# Side-chain swaps in a nanobody against a Nevevirus VRR-NUC protein

Target, the VRR-NUC domain-containing protein from Nevevirus: MNEAKFQNTVLKPRIKDTFPGCIVMKNDPNIIQGIPDLTVLYQDKYALLEVKKSRTAPHQPNQDYYIEEVQNMGGYARFVYPENIEEVLADMNLWFNK

Starting nanobody (numbered sequentially, as is the target): QVQLVESGGGLVRTGGSLRLSCAASGSGSRFGSMKWYRQAPGLQREWIATIYASGGAAYASSVEGRFTGSRENEETVYLYLNNLEPEDTAVYYCEVERRASDRLYWGQGTQVTVSS

In silico complex, binder last:
């Protein structure tokens, strides 16, 4: 399954089901290279997600940088792919309910 | 580089308890989920617990109710093993995902041996 298909047919639907009423925004990598693909707004918090088609898929330039910067701000940011989606959703649920 | 050190293993009798720890060495790194696995001789590695970065834990059914995980900080987690049985004999490993880069790191393991 390619990355776009995973994002649009699996990940986004699961996010909306897990966090009813959330806002999912697709970030434009052509404006900020390496920006995480998705911003999820839910309750009084946000989460940034970089979508990969697999654990072993290579990182693009600056992806690690932006994930780390969001974490340093005290926010939630993480890579997500088919192999970890259930763990990520459970972790995000804990994050949003802090 | 990130090094993980598991400790706290040892020899205990059936019904005994141990506390395992997993700590990052020399890093101060920011870790995401930390997981516990175990491997008995001749068997495949078995997931037993996840300690989420956001707090909380999940457990395999084989250990739920007997094992308790806790996160001290972004660099250290514990696994409390209670009511140990001979079938819990294994090398216990922790695995971490670095939050800034989804890379996985494993420790060398700590041996737990449960005697009857």
């Amino acid at each position: 399954m390619n990355e776009a298909k995973f994002q649009n047919t699996v990940l986004k639907p699961r996010i909306k089901d897990t966090f009813p009423g959330c806002i999912v925004m697709k970030n434009d990598p052509n404006i900020i290279q390496g920006i995480p693909d998705l911003t999820v707004l839910y309750q009084d918090k946000y989460a940034l997600l970089e979508v990969k088609k697999s654990r072993t898929a290579p990182h693009q330039p600056n992806q690690d940088y932006y994930i780390e910067e969001v974490q340093n701000m005290g926010g939630y940011a993480r890579f997500v792919y088919p192999e970890n989606i259930e763990e990520v959703l459970a972790d995000m649920n804990l994050w949003f309910n802090k | 580089q990130v090094q993980l050190v598991e400790s706290g293993g040892g020899l205990v009798r059936t019904g005994g308890s141990l506390r395992l720890s997993c700590a990052a060495s020399g890093s101060g790194s920011r870790f995401g989920s930390m997981k516990w696995y175990r491997q008995a001789p001749g068997l495949q590695r078995e997931w037993i617990a996840t300690i989420y970065a956001s707090g909380g834990a999940a457990y395999a059914s084989s250990v739920e109710g007997r094992f308790t995980g806790s996160r001290e900080n972004e660099e250290t987690v514990y696994l409390y093993l209670n009511n140990l049985e001979p079938e819990d004999t294994a090398v216990y490993y922790c695995e971490v995902e670095r939050r800034a880069s989804d890379r996985l790191y494993w420790g060398q393991g700590t041996q737990v041996t449960v005697s009857s």

All structures and outcomes here were computed, and none was measured in an experiment.

## CDR contacts with target D91, E87 and R55

The S54→A mutant was predicted to bind far less tightly than the starting design. Binder S54, in CDR2, had hydrogen-bonded to target D91 through both side chain and backbone, and lay against L94 and W95. Alanine has no hydroxyl, which may have mattered in this design, though the mutant gave no reliable pose to inspect.

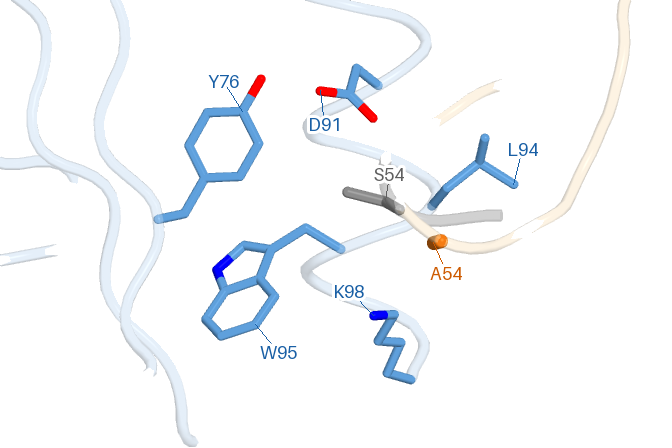
S54→A overlaid on the earlier pose near target D91, L94 and W95, with the old side chain gray, the new one orange and target residues blue. Only one of the repeated predictions is pictured each time, with dashes for its possible hydrogen bonds; only those that persist from model to model count as bonds in the text.

With S33→P + S54→F + L104→I, the binder was expected to bind much less strongly, and its placement was uncertain. The swaps removed the hydroxyls facing target E87 and D91 and reshaped the CDR3 leucine resting on target R55. Their effects could not be separated.

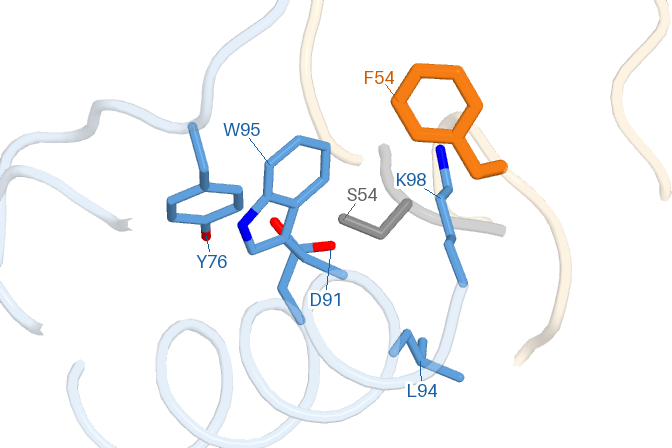
S54→F overlaid on the earlier pose near target D91, L94 and W95.

When L104→F was applied, modelled binding weakened sharply. Binder L104 had rested against target R55. Aromatic rings can stack on arginine, but no dependable pose emerged, so perhaps the larger, stiffer side chain did not fit.

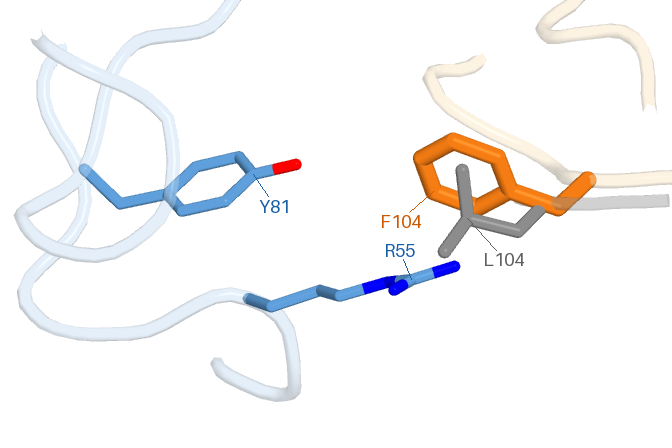
L104→F beside target R55 and Y81.

Under S33→N, predicted affinity fell steeply. Binder S33, in CDR1, had hydrogen-bonded to target E87, and the mutant had no well-defined binding position. Asparagine can also donate hydrogen bonds, but its longer reach may have been wrong for this carboxylate.

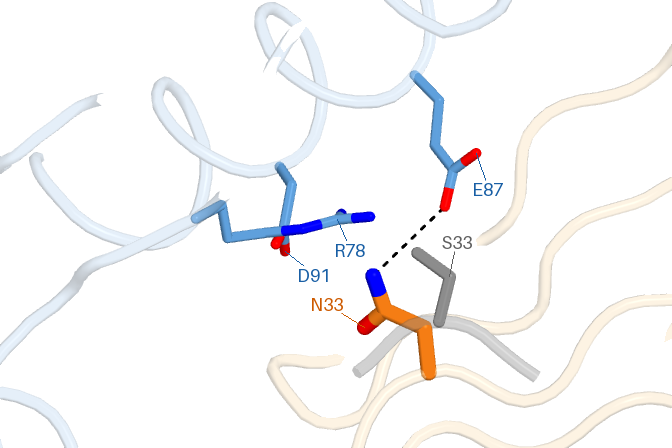
S33→N beside target R78, E87 and D91.

Introducing S33→Y + S101→R greatly lowered the computed affinity and left the docking unresolved. Tyrosine put a large ring where serine had bonded to target E87, while arginine added bulk and charge at a CDR3 position that had only grazed target H59 and F79. Either could have been responsible.

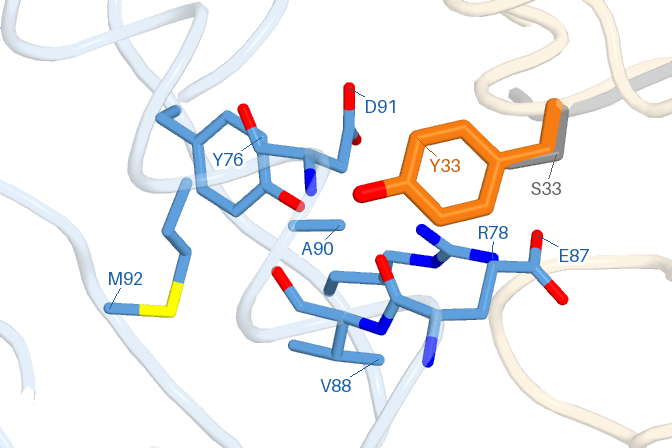
S33→Y overlaid on the earlier pose near target R78, E87 and D91.

Next came S54→Y + A100→S + L104→K, which severely diminished predicted binding. The original binder residues had met target D91, E68 and R55, respectively. Lysine next to R55 could have been repelled, but without a trustworthy pose no single swap could be blamed.

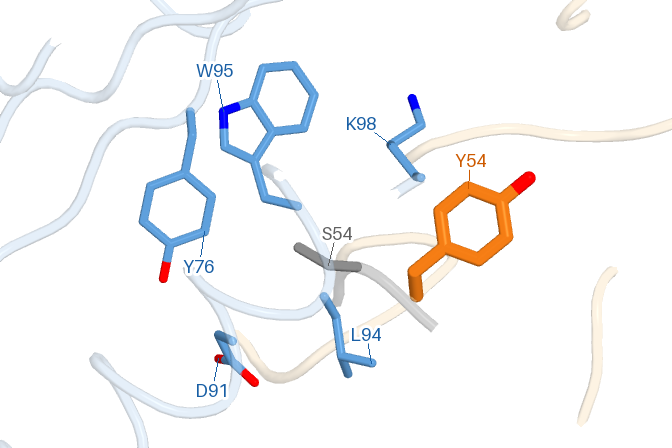
S54→Y, from the triple mutant, near target D91, L94 and W95.

The S54→Y mutant on its own was predicted to bind less tightly than the starting design, a plain loss though smaller than the triple mutant's. Its pose was also uncertain. Tyrosine keeps a hydroxyl but holds it much farther out, probably too far to replace serine's bond to target D91.

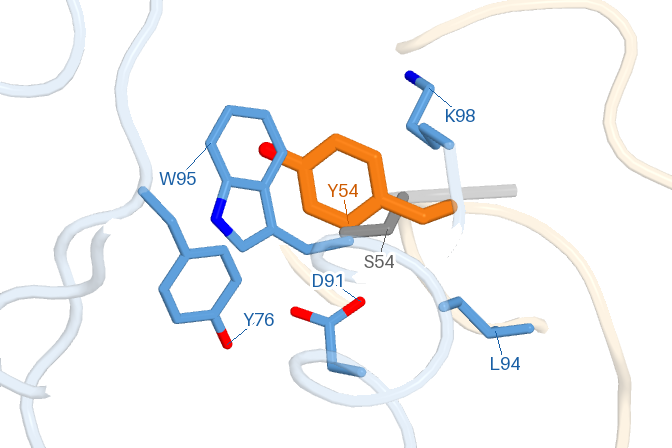
S54→Y alone, near target D91, L94 and W95.

Edited by S33→T, the binder was expected to bind more strongly. Threonine kept the hydrogen bond to target E87 and also packed against that residue. Elsewhere, binder K35 settled against E87, and binder R30 gained a hydrogen bond to target N72. The added methyl probably filled space while leaving the hydroxyl in position. This mutant became the current lead.

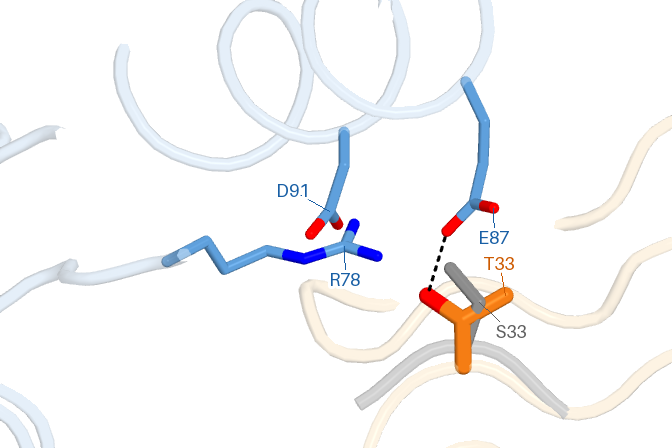
S33→T beside target R78, E87 and D91.

## CDR3 and CDR2 along the target's strands and helices

When D102→S was applied to the current lead, modelled binding weakened. Binder D102 had formed a salt bridge with target K52, hydrogen-bonded to H59 and packed against F79 and Y81. The shorter, neutral serine kept only the Y81 contact, and nothing new made up the difference.

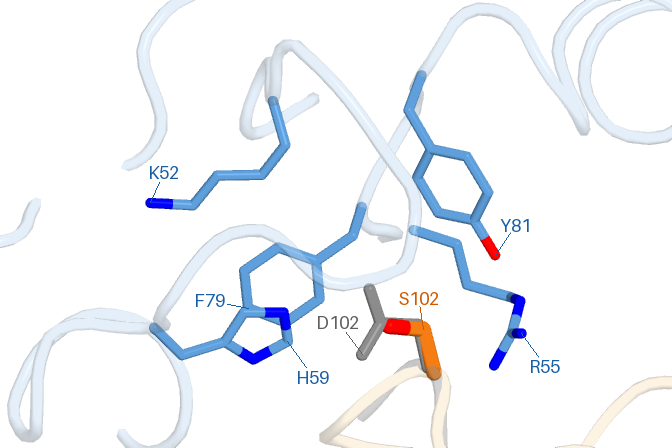
D102→S among target K52, H59, F79 and Y81.

Under Y52→W + E97→K, predicted affinity dropped a long way, and no credible pose remained. Binder Y52 had lain along target helix residues E87, A90, D91 and L94, while binder E97 had formed a salt bridge with target R78. Lysine would ease the repulsion from nearby target E87 but face R78 with a like charge. That reversal, tryptophan's bulk or both may have caused the loss.

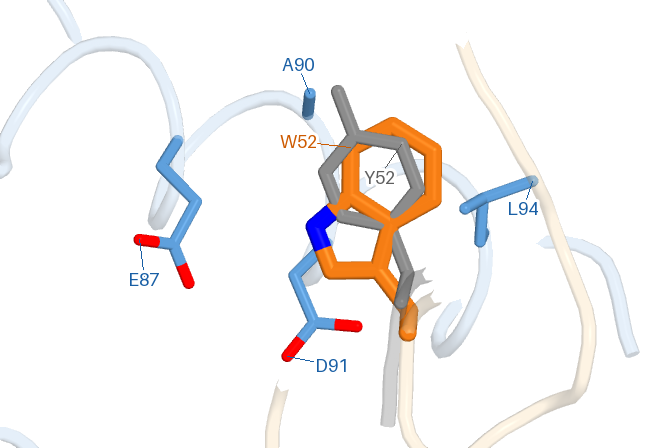
Y52→W overlaid on the earlier pose near target E87, A90, D91 and L94.

Introducing A53→Q + R99→L + D102→S raised the computed affinity. Binder A53 had scarcely reached target D91, whereas glutamine hydrogen-bonded to target Q71. Leucine gave up the arginine's hydrogen bonds to Q71 but still packed there, and S102 again retained only target Y81. Binder R30 gained packing on target E68 and Q71, and the binder A100 backbone bonded to target H59, although binder K35 lost its packing on E87.

Since D102→S alone had been unfavorable, the gain probably came from one or both of the other swaps, or from the combination. All three were carried into the current lead.

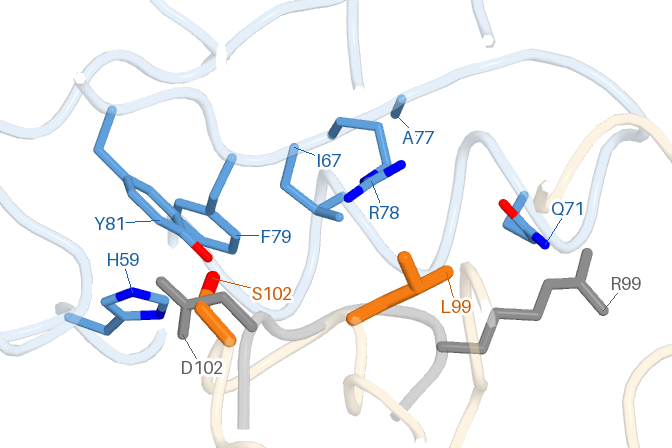
D102→S and R99→L near target H59, I67, Q71, R78 and Y81.

## CDR1, CDR2 and the surface around target R78

The next mutant carried T33→N, which diminished predicted binding. Threonine's hydrogen bond and packing with target E87 gave way to faint contact with R78, E87 and D91. Binder R30 gained a bond to the target Q71 backbone and binder L99 reached R78, but binder S102 left target Y81. As with S33→N, an amide seemed a poor substitute for a short hydroxyl side chain.

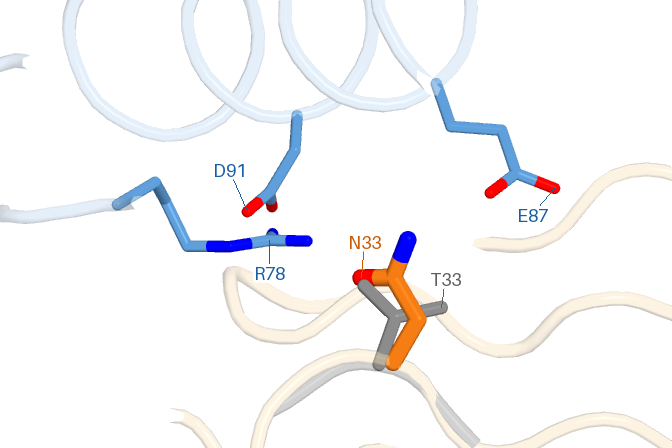
T33→N beside target R78, E87 and D91.

The A58→K mutant was predicted to bind about as well as the current lead. Neither residue at this CDR2 position made lasting contact with the target, so the added charge apparently had no partner. The swap was not kept.

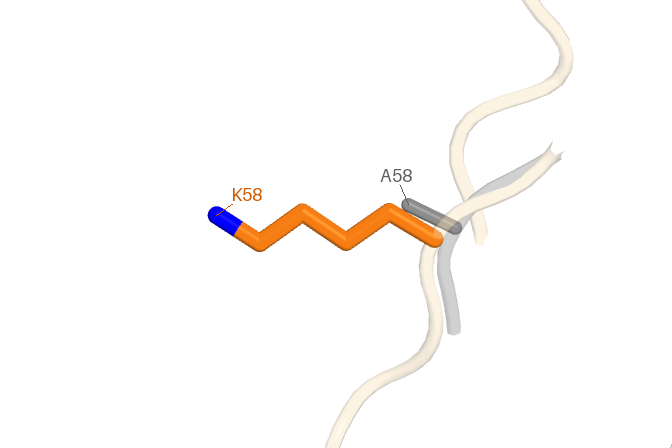
A58→K, with no target residue close enough to be drawn.

With G32→S + M34→F, the binder was expected to bind more strongly. Binder G32 had made no stable contact, but serine packed against target R78. Neither methionine nor phenylalanine at binder position 34 engaged the target, so any effect there was probably indirect, perhaps through the shape of CDR1.

Binder Q53 also gained packing on R78, a hydrogen bond to the target A77 backbone and a bond from its own backbone to target D91, while binder S54 lost contact with L94. Neither swap was tested alone, and both entered the current lead.

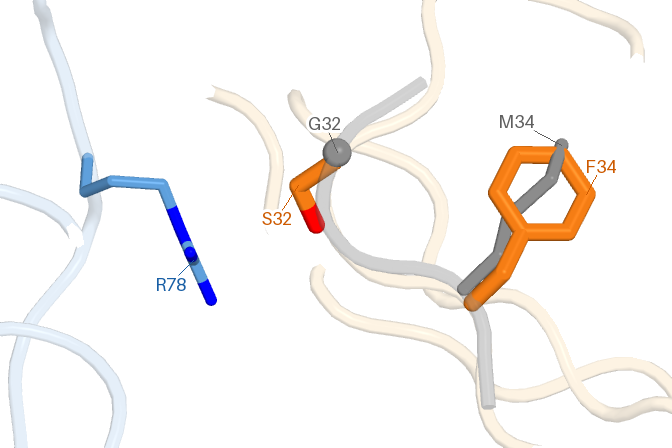
G32→S and M34→F, shown with target R78.

## CDR2 on the target's C-terminal helix, and the neighboring loops

When G28→N + Y52→W + S102→F was applied, modelled binding weakened drastically, and the binder could not be placed reliably. Binder G28 had only brushed target E68, Y52 had covered the helix from E87 to L94, and the S102 backbone had bonded to target R55. Every swap added bulk. Y52→W had now appeared twice in large losses, making it suspect, but it was never isolated.

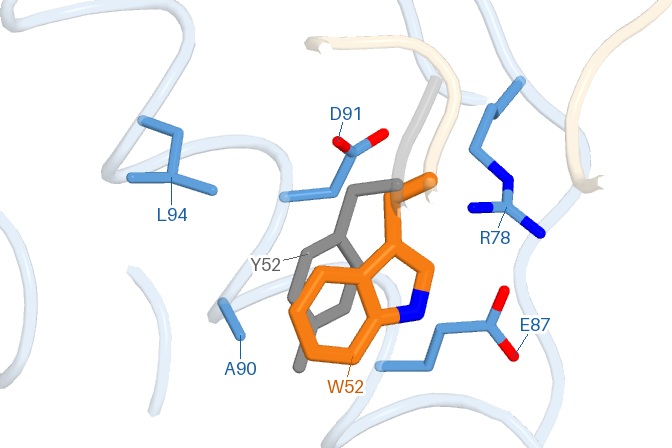
Y52→W near target R78, E87, A90, D91 and L94.

Under Y52→D, predicted affinity plunged. The binder adopted a different pose, in which aspartate made only glancing contact with target L94 and K98. Losing the ring's broad packing and bringing a negative charge toward target E87 and D91 were both plausible causes.

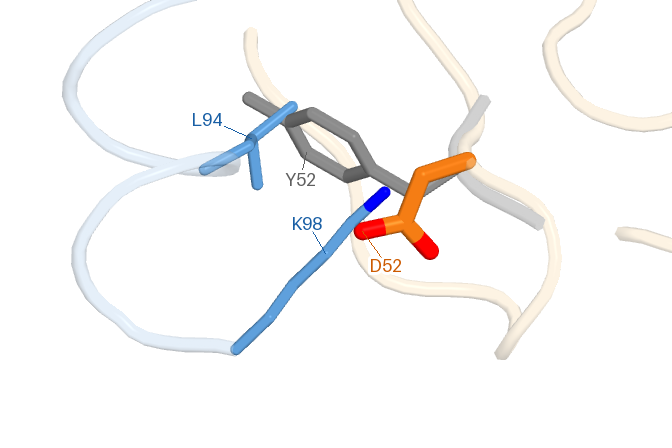
Y52→D near target L94 and K98, with the old binder overlaid on the new pose.

Introducing S54→A + R103→E left the computed affinity about the same. Binder A54 lost the side-chain bond to target D91, but kept backbone bonds to D91 and K98, stayed against W95 and added packing on L94. Binder E103 just reached target R55, where the arginine had made no steady contact.

S54→A had been very costly in the starting design. The contacts gained since then may have made the hydroxyl dispensable, although compensation by R103→E could not be excluded. The current lead stayed unchanged.

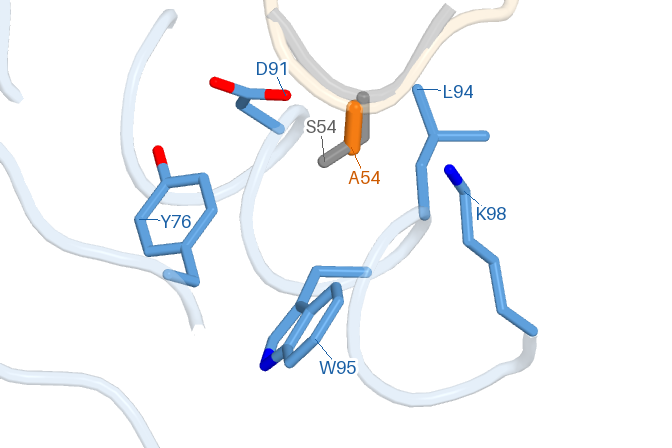
S54→A, from the double mutant, near target D91, L94, W95 and K98.

With G28→T + S54→A + R103→E, predicted binding was essentially unaffected relative to the current lead. Binder A54 and E103 behaved as in the preceding mutant. Threonine lost glycine's marginal contact with target E68, and binder S32 traded packing on target R78 for a hydrogen bond to it. These small exchanges appeared to bring no net benefit, and the swaps were not kept.

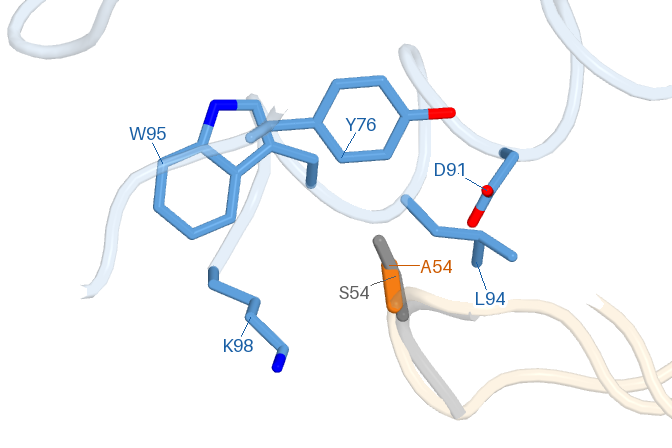
S54→A, from the triple mutant, near target D91, L94, W95 and K98.

## What this target wants from a binder

The best design carried G32→S + S33→T + M34→F + A53→Q + R99→L + D102→S. It was predicted to bind far better than the start, with a confidently modelled interface.

Final sequence: QVQLVESGGGLVRTGGSLRLSCAASGSGSRFSTFKWYRQAPGLQREWIATIYQSGGAAYASSVEGRFTGSRENEETVYLYLNNLEPEDTAVYYCEVERLASSRLYWGQGTQVTVSS

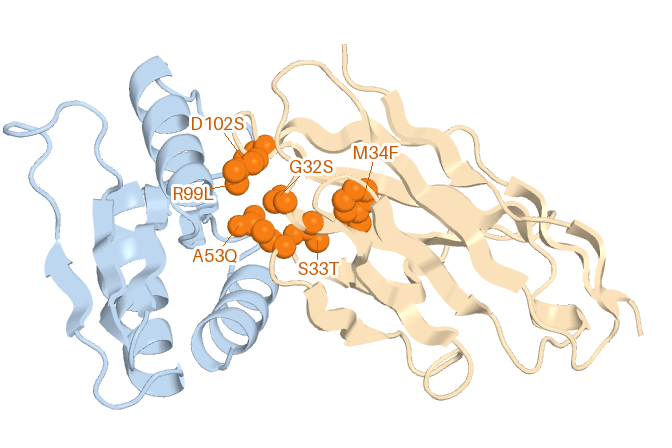
The final complex, with the target pale blue, the binder pale orange and side chains that differ from the start as orange spheres.

On the target's C-terminal helix, the predictions favored a short hydroxyl side chain at binder position 33, best of all threonine, bonding to E87 beside the salt bridge from binder K35. They favored tyrosine at binder 52, spread over target E87, A90, D91 and L94. Binder 54 suited a small residue with its backbone bonded to target D91 and K98: serine worked throughout, and alanine was tolerated only in a later design alongside R103→E.

Around target Q71 and R78, the favored design used binder Q53 for hydrogen bonds, S32 for close packing and L99 for nonpolar contact extending to target I67 and E68, though these swaps were only tested in groups. Binder R30 bonded to target N72. In CDR3, acidic E97 paired with target R55 and R78, L104 rested on R55, and the backbones of A100 and S102 bonded to target H59 and R55.

The predictions argued against asparagine at binder 33, aspartate at 52, tyrosine at 54, phenylalanine at 104, and removing the D102 salt bridge without other changes. Tryptophan at 52 and lysine at 97 were also disfavored, with less certainty because neither was tried alone.